Engineer: The target is an APCDD1 domain-containing protein from Microbulbifer.

Target sequence: MYKLTAIAVAGLLATSVTQARSLSSELVGQWQSQCKKASGRYLQVISHFSEAGDYKAKSAFYTDAGCKAPMGMEIVSTGKYRLGSLLTTPGGDQAQEIDLEVRELHSGGMTLPGVGEQVYQIIAIIDGRLVFGDAPGLPAVTGGQRPTKLNKNFYSNKQ

Starting nanobody: DVQLVESGGGLVQAGGSLRLSCAASGFTPRFLGMYWGRQAPGKGREWVSGISKSASTTAYASSVKGRFTISRDNAKNTLYLQMNNLKPEDTALYYCAKWVFDFGVLAYWGQGTQVTVSS

Structure prediction before any mutation:
Amino acid sequence: MYKLTAIAVAGLLATSVTQARSLSSELVGQWQSQCKKASGRYLQVISHFSEAGDYKAKSAFYTDAGCKAPMGMEIVSTGKYRLGSLLTTPGGDQAQEIDLEVRELHSGGMTLPGVGEQVYQIIAIIDGRLVFGDAPGLPAVTGGQRPTKLNKNFYSNKQ
Amino acid sequence: DVQLVESGGGLVQAGGSLRLSCAASGFTPRFLGMYWGRQAPGKGREWVSGISKSASTTAYASSVKGRFTISRDNAKNTLYLQMNNLKPEDTALYYCAKWVFDFGVLAYWGQGTQVTVSS
């Protein structure tokens, strides 16, 4: 003789309507890029983003694919950043606009030209990996046009 | 692909002049600047001169300031380095670089052109 007592527990599932959220909290900290081949050299970037809207990026150059044999001539860029509008790329990725103002640019004690330049970019953090927009070249007449797609082939990991 | 090709190097007597050229292909301007670097025999690499995207600013290493002049021709997509009053210590492989602020500074490098200054 089976007695089936069905206790219906009506759990209220909180439906979270998650709007696309700003990357501000996730971006803060230090990031290290892959070792990337560029024009027969290799580079690696260490970047830092502060809560106060400051950035620092150090680009180091190497002769080898493991980024173990430094060639010198590191470039340090510092300045301000500001996050802007959220967007969805044509590939369906969530990204966010980022504006950067270059305040310092130097290598080996030499101040390099580029101070005061505005940089219009997009970023995303996908599976803990920071990526930037893929806009290797724009017509000179369009000026600082923002990329519309991500460069997922070059990413950084948080440290 | 981005390619940078340097030319205009050679053998010159001290006090002489040379004009280096760097032809760029494979991209349109989305860059912070273009630069000349050099590597002398038995010495490290150094930046020599740079010019910003807008050409509003230039920079020179102290060892070449007043003797070298960087310029560019956007219509020809070409960077120049005018080198006057050359000294034996200017002997080096000269290479151009172009970089883009695309998650830090990405650099594109040429193969270089040799400058030899005899005393």

Analyst: All structures and binding effects here come from computation, not measurement.

Engineer: Numbering sequentially along each chain, what does R30Y in the binder's CDR1 do?

Analyst: Predicted binding is essentially unchanged. Arginine lies against target Gly137 and Leu138 and hydrogen-bonds to the Gln145 backbone. Tyrosine instead meets target Val119 and Tyr120, bonding to the latter's backbone. The trade seems even, and the start remains the best design so far.

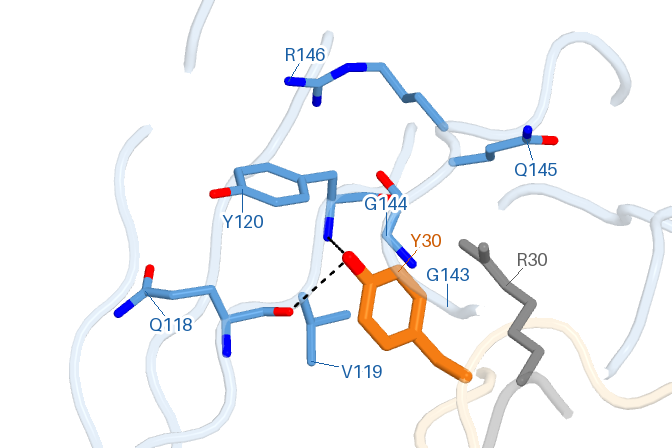
R30Y, with the old side chain in gray, the new in orange and target residues, including Val119, Tyr120 and Gln145, in blue. In every panel, a dashed line is a polar contact in that particular model; the discussion ignores those that don't recur across predictions.

Engineer: What about G50K in CDR2?

Analyst: It ranks far worse. Glycine just grazes target Met110 and Pro113, and there may be no room there for a long, charged side chain. That is an inference, since the lysine design cannot be reliably placed on the target.

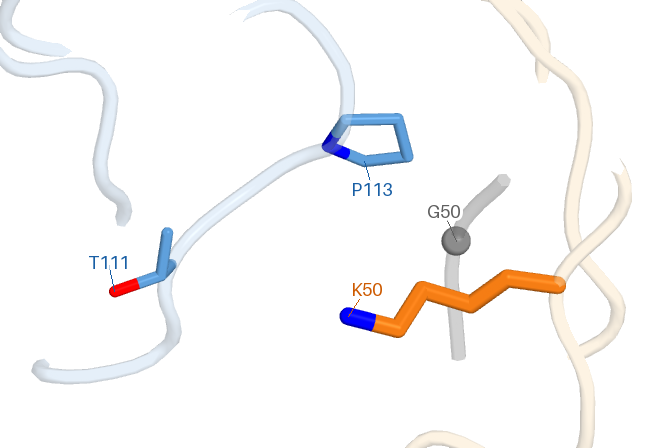
G50K with target Thr111 and Pro113.

Engineer: And Y35R+G50P+D102I, one substitution in each CDR?

Analyst: Predicted binding is greatly reduced, again without a trustworthy pose. The design gives up Tyr35, which rests on target Leu112 and Pro113 and hydrogen-bonds to the Pro113 backbone. Proline may distort the binder at position 50, while Asp102 has little contact to lose, only brushing target Gln121 and Gly133. The effects cannot be separated.

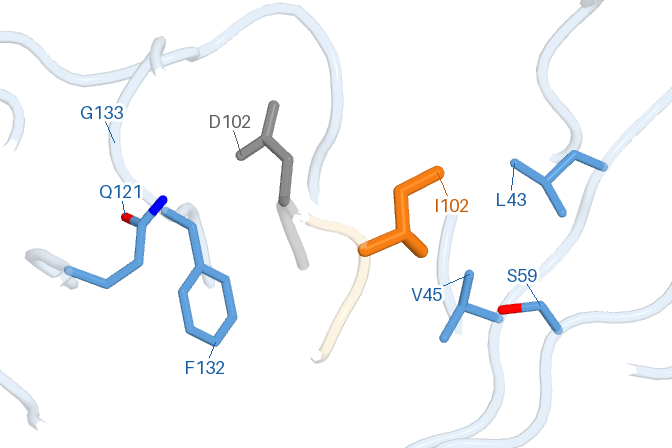
D102I with target Leu43, Gln121, Phe132 and Gly133.

Engineer: How does L106F in CDR3 fare?

Analyst: It is predicted to be neutral. Leucine contacts target Leu43, and the larger ring also reaches Lys36 and Phe154. There seems to be space for an aromatic side chain but no reward for it, so the binder keeps Leu106.

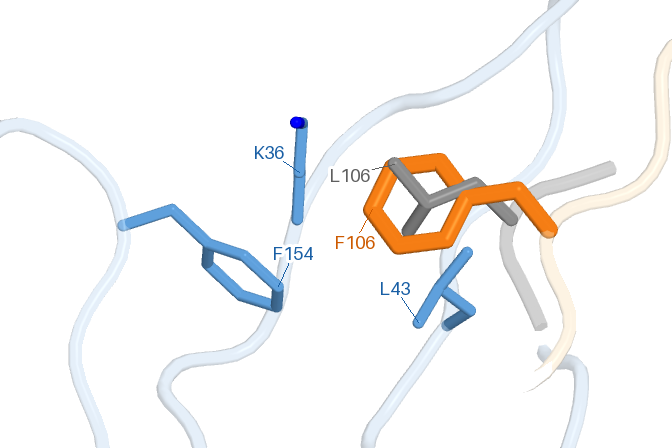
L106F with target Lys36, Leu43 and Phe154.

Engineer: What about T28I+R30Y+T57S, across CDR1 and CDR2?

Analyst: That ranks about level with the start. Binder positions 28 and 57 stay on the fringe, near target Gly137 and Pro113 respectively. Tyr30 loses the arginine's hydrogen bond to target Gln145 and only skims Val119 and Pro136, which suggests that bond is dispensable. Nothing is carried forward.

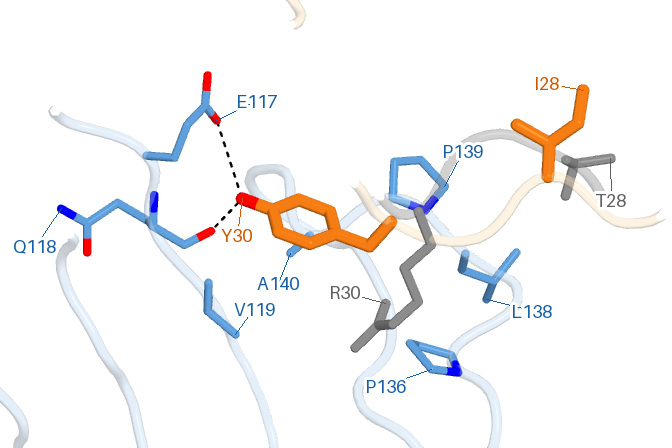
R30Y and T28I with target Val119, Pro136 and Leu138.

Engineer: And P29S in CDR1?

Analyst: Predicted binding stays about the same. Proline makes glancing contact with target Leu138, and serine has no lasting partner. Little seems to depend on this side chain, and the binder retains Pro29.

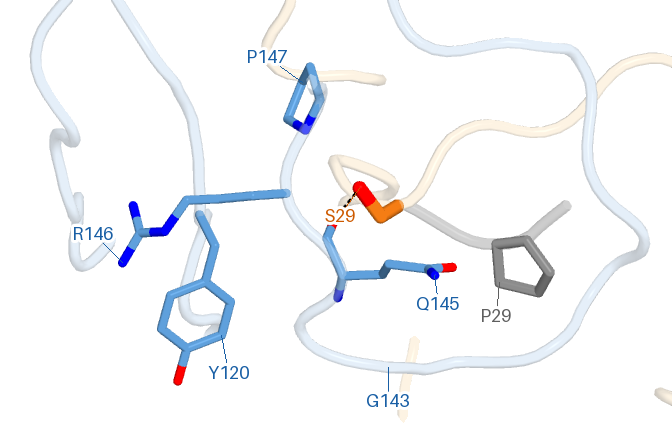
P29S, with the old binder overlaid on the new pose, and target Tyr120, Gln145 and Arg146.

Engineer: What does T28Y do next door?

Analyst: The design is predicted to bind worse. Threonine lightly touches target Gly137 and Leu138, whereas tyrosine settles against Ala135, and binder Arg30 picks up target Val119. These added contacts do not explain the loss.

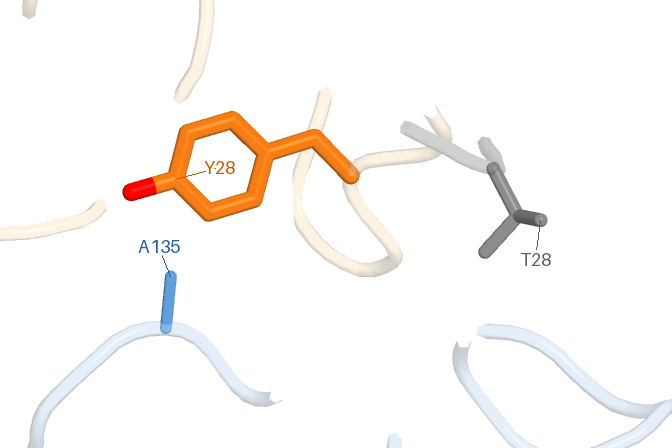
T28Y beside target Ala135, with the old binder overlaid on the new pose.

Engineer: How about F31E+L32F+W99V, in CDR1 and CDR3?

Analyst: It is predicted to bind better and becomes the best design so far. Binder Leu32 lies against the charged target Glu117, while Phe32 reaches target Val102, Leu105 and Gly114, plausibly a better home for a hydrophobic group. Val99 keeps the tryptophan's contact with target Ile75 using much less bulk, and position 31 has no steady contact either way.

Elsewhere, binder Phe27 gains target Pro139 and the backbone of binder Asp102 bonds to target Gln121, though binder Phe101 leaves target Tyr55. No single substitution can take the credit, and all three carry forward.

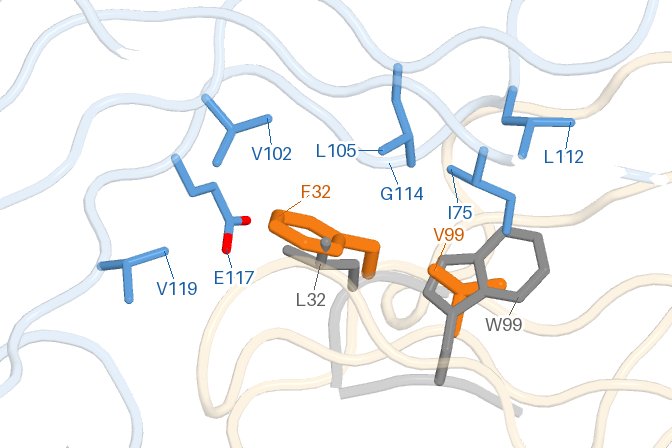
L32F and W99V with target Ile75, Val102, Leu105 and Glu117.

Engineer: On that background, what does Y35L+L106Y do?

Analyst: It ranks about the same and is not kept. In CDR1, Leu35 still covers target Leu112 and Pro113 but cannot make the tyrosine's hydrogen bond. In CDR3, Tyr106 touches target Phe154 as well as Leu43. The pose shifts, giving binder Lys53 a salt bridge to target Glu117 while binder Phe32 leaves target Val102 and Leu105. Gains and losses may cancel.

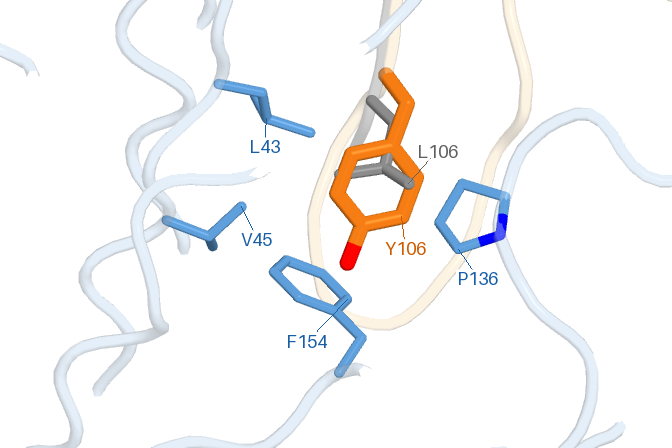
L106Y with target Leu43, Val45 and Phe154.

Engineer: And I51Y+F101M+F103L, in CDR2 and CDR3?

Analyst: By the model, it is far less likely to bind. Binder Phe101 contacts target Leu100 and Val119, and methionine keeps only Val119. Binder Phe103 sits among target Val45, Leu130, Phe132, Phe154 and Ser156, and leucine keeps only Phe132. Position 51 stays marginal, by target Pro113. Thinner hydrophobic packing by CDR3 is a plausible cause, especially as binder Val99 also loses target Ile75.

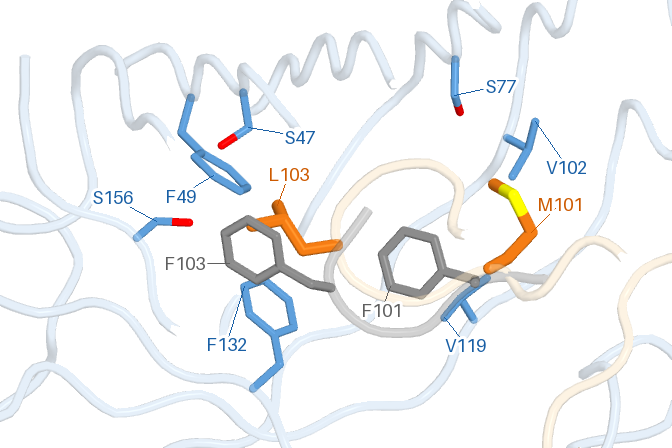
F103L and F101M with target Val119, Phe132 and Ser156.

Engineer: What happens with R30Q+F101Y+A107V?

Analyst: The combination is predicted to be strongly deleterious. In the best design so far, Arg30 forms a salt bridge with target Glu117, whereas neutral glutamine finds no stable partner. Tyr101 moves from target Leu100 and Val119 to Leu105 and Gly114, bonding to the Pro113 backbone, perhaps because its hydroxyl suits the nonpolar site poorly. Val107 in CDR3 meets target Phe61, as alanine does. The pose also shifts, costing binder Phe27 and Phe32 contacts.

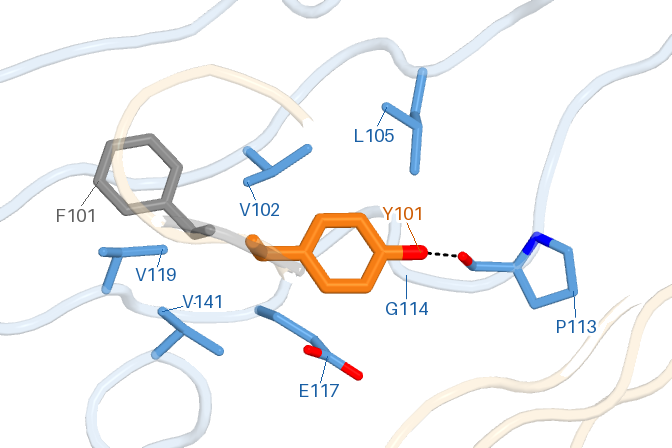
F101Y with target Leu105, Pro113, Gly114 and Val119.

Engineer: And T28D+F101R+F103R?

Analyst: It ranks far worse. Binder Arg101 forms a salt bridge with target Glu117 and keeps Val119, but loses Leu100. Binder Arg103 stays against target Phe132 and Phe154, bonding to the latter's backbone, but loses Val45, Leu130 and Ser156. Position 28 has no steady contact before or after, and the binder shifts. The new polar bonds probably fail to repay the cost of putting charges against hydrophobic surface.

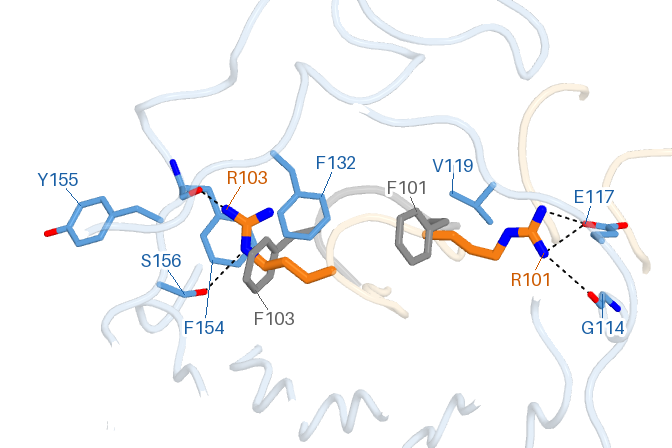
F103R and F101R with target Glu117, Val119, Phe132 and Phe154.

Engineer: What about F103L+V105S, both in CDR3?

Analyst: Predicted binding is sharply reduced. Binder Val105 nestles against target Ile75, Ser77 and Leu105, and its backbone bonds to Ser59. The small, polar serine makes only faint contacts and lacks that bond. In the altered pose, binder Leu103 meets target Phe49, Ala57, Leu100 and Phe132. Losing the valine may unseat the loop, though either substitution could be responsible.

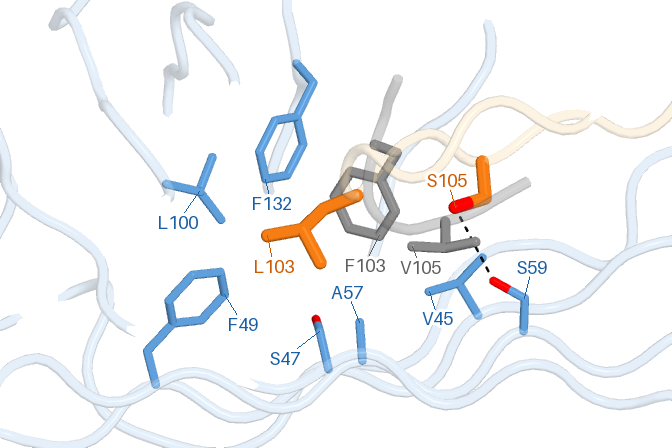
F103L and V105S with target Phe49, Ser59, Leu100 and Phe132.

Engineer: How does F101M do alone?

Analyst: It ranks worse than the best design so far. Methionine keeps target Val119 and exchanges Leu100 for Val102. CDR1 gains contacts, including binder Pro29 with target Pro136, but they do not make up the difference. Both side chains are hydrophobic, so the site seems to prefer the shape of phenylalanine's flat, rigid ring.

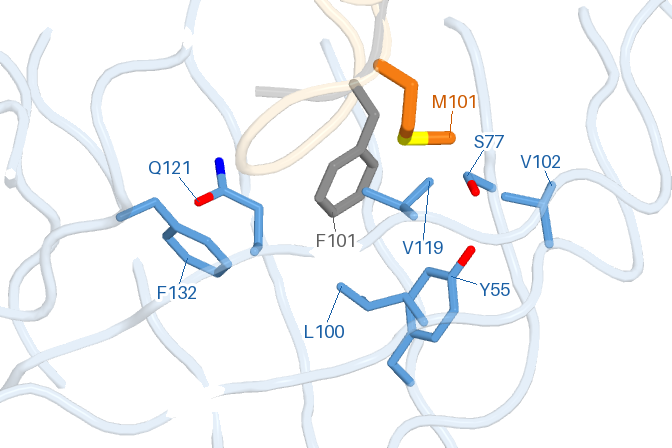
F101M with target Leu100, Val102 and Val119.

Engineer: And T57S+F103G?

Analyst: Predicted binding is improved, making this the best design so far, and both substitutions are kept. Binder Ser57, like threonine, only skirts target Pro113. Gly103 gives up the ring's extensive packing and just brushes target Gln121, Phe132 and Phe154. Binder Leu106 gains target Lys36, while binder Asp102 loses its bond to target Gln121.

The contacts do not account for the improvement. Glycine might let CDR3 adopt a less strained shape, but neither substitution appears alone.

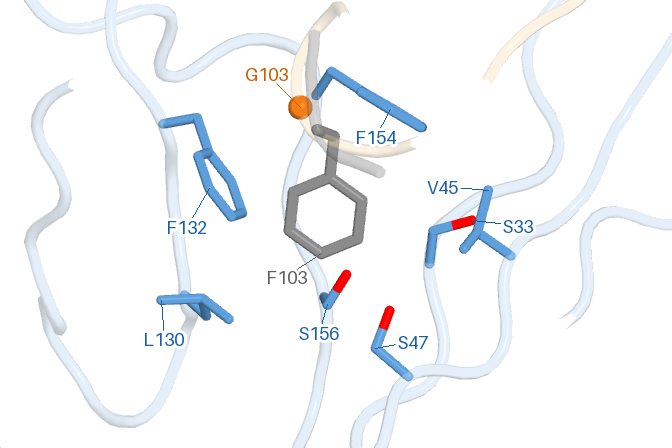
F103G with target Val45, Leu130, Phe132 and Phe154.

Engineer: From there, what does G103L+A107M do?

Analyst: That design is predicted to bind far worse. Leu103 contacts target Leu130, Val131, Phe132, Phe154 and Tyr155, and Met107 reaches target Ile75 as well as Phe61. However, framework residues Val2 and Arg45 lose their hydrogen bonds to target Ser39 and Met71, and binder Phe101 loses target Gln121. Extra bulk in CDR3 may keep the rest of the binder from seating.

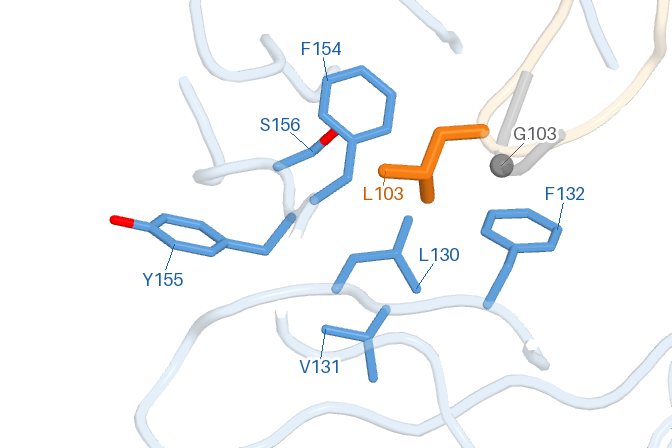
G103L with target Leu130, Phe132, Phe154 and Tyr155.

Engineer: What about R30Y on the current background?

Analyst: Here it is predicted to be beneficial, and it is kept. Tyrosine retains the arginine's contact with target Val119 and gives up the salt bridge to Glu117, while binder Val105 loses target Ser77. An aromatic ring may suit target Val119, but that contact also forms on the starting background, where R30Y is neutral. The benefit apparently depends on the other substitutions, in a way the contacts leave unexplained.

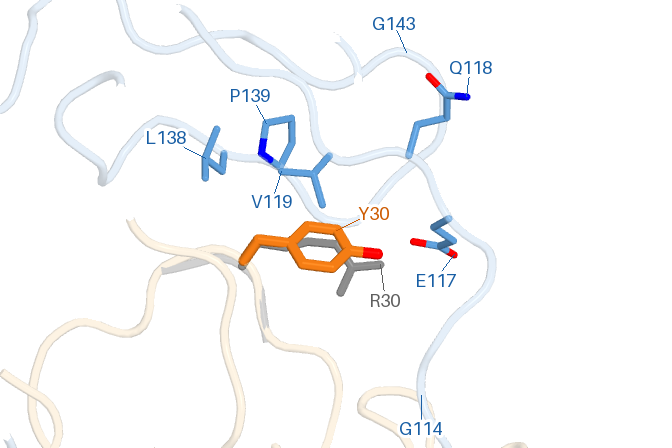
R30Y with target Glu117, Gln118 and Val119.

Engineer: Which design is best overall?

Analyst: The one carrying R30Y+F31E+L32F+T57S+W99V+F103G. It ranks far better than the start, and its interface is predicted with confidence.

Final sequence: DVQLVESGGGLVQAGGSLRLSCAASGFTPYEFGMYWGRQAPGKGREWVSGISKSASSTAYASSVKGRFTISRDNAKNTLYLQMNNLKPEDTALYYCAKVVFDGGVLAYWGQGTQVTVSS

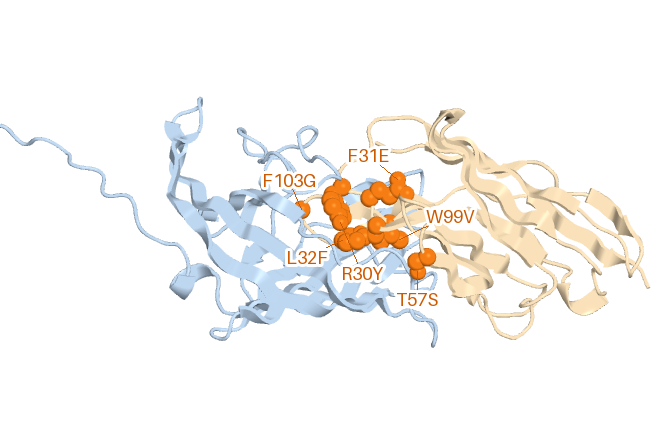
The whole final complex, with the target in pale blue, the binder in pale orange and side chains that differ from the start as orange spheres.

Engineer: So what does this target want from a binder?

Analyst: The predictions favor a largely hydrophobic face with carefully sized side chains. In CDR3, the clearest preference is for Phe101, against target Leu100 and Val119. Val99 suffices against target Ile75, Val105 makes a backbone bond to target Ser59, and small Ala107 meets target Phe61. Position 106 accepts leucine or an aromatic ring beside target Leu43. The best designs have glycine at 103, although that evidence comes from combined substitutions.

In CDR1, they favor Phe32 against target Val102 and Leu105, a side chain such as Tyr35 covering target Leu112 and Pro113, and, in the final context, Tyr30 on target Val119. Framework Arg45, Trp47 and Trp109 gather around target Met73, though no design varies them.

The predictions argue against tyrosine at binder position 28, lysine at 50 and methionine at 101. They also disfavor combinations that put proline at 50, tyrosine or arginine at 101, leucine or arginine at 103, serine at 105, or more bulk at 107. Added local contact does not by itself improve predicted binding, so judge each substitution by what happens across the whole interface.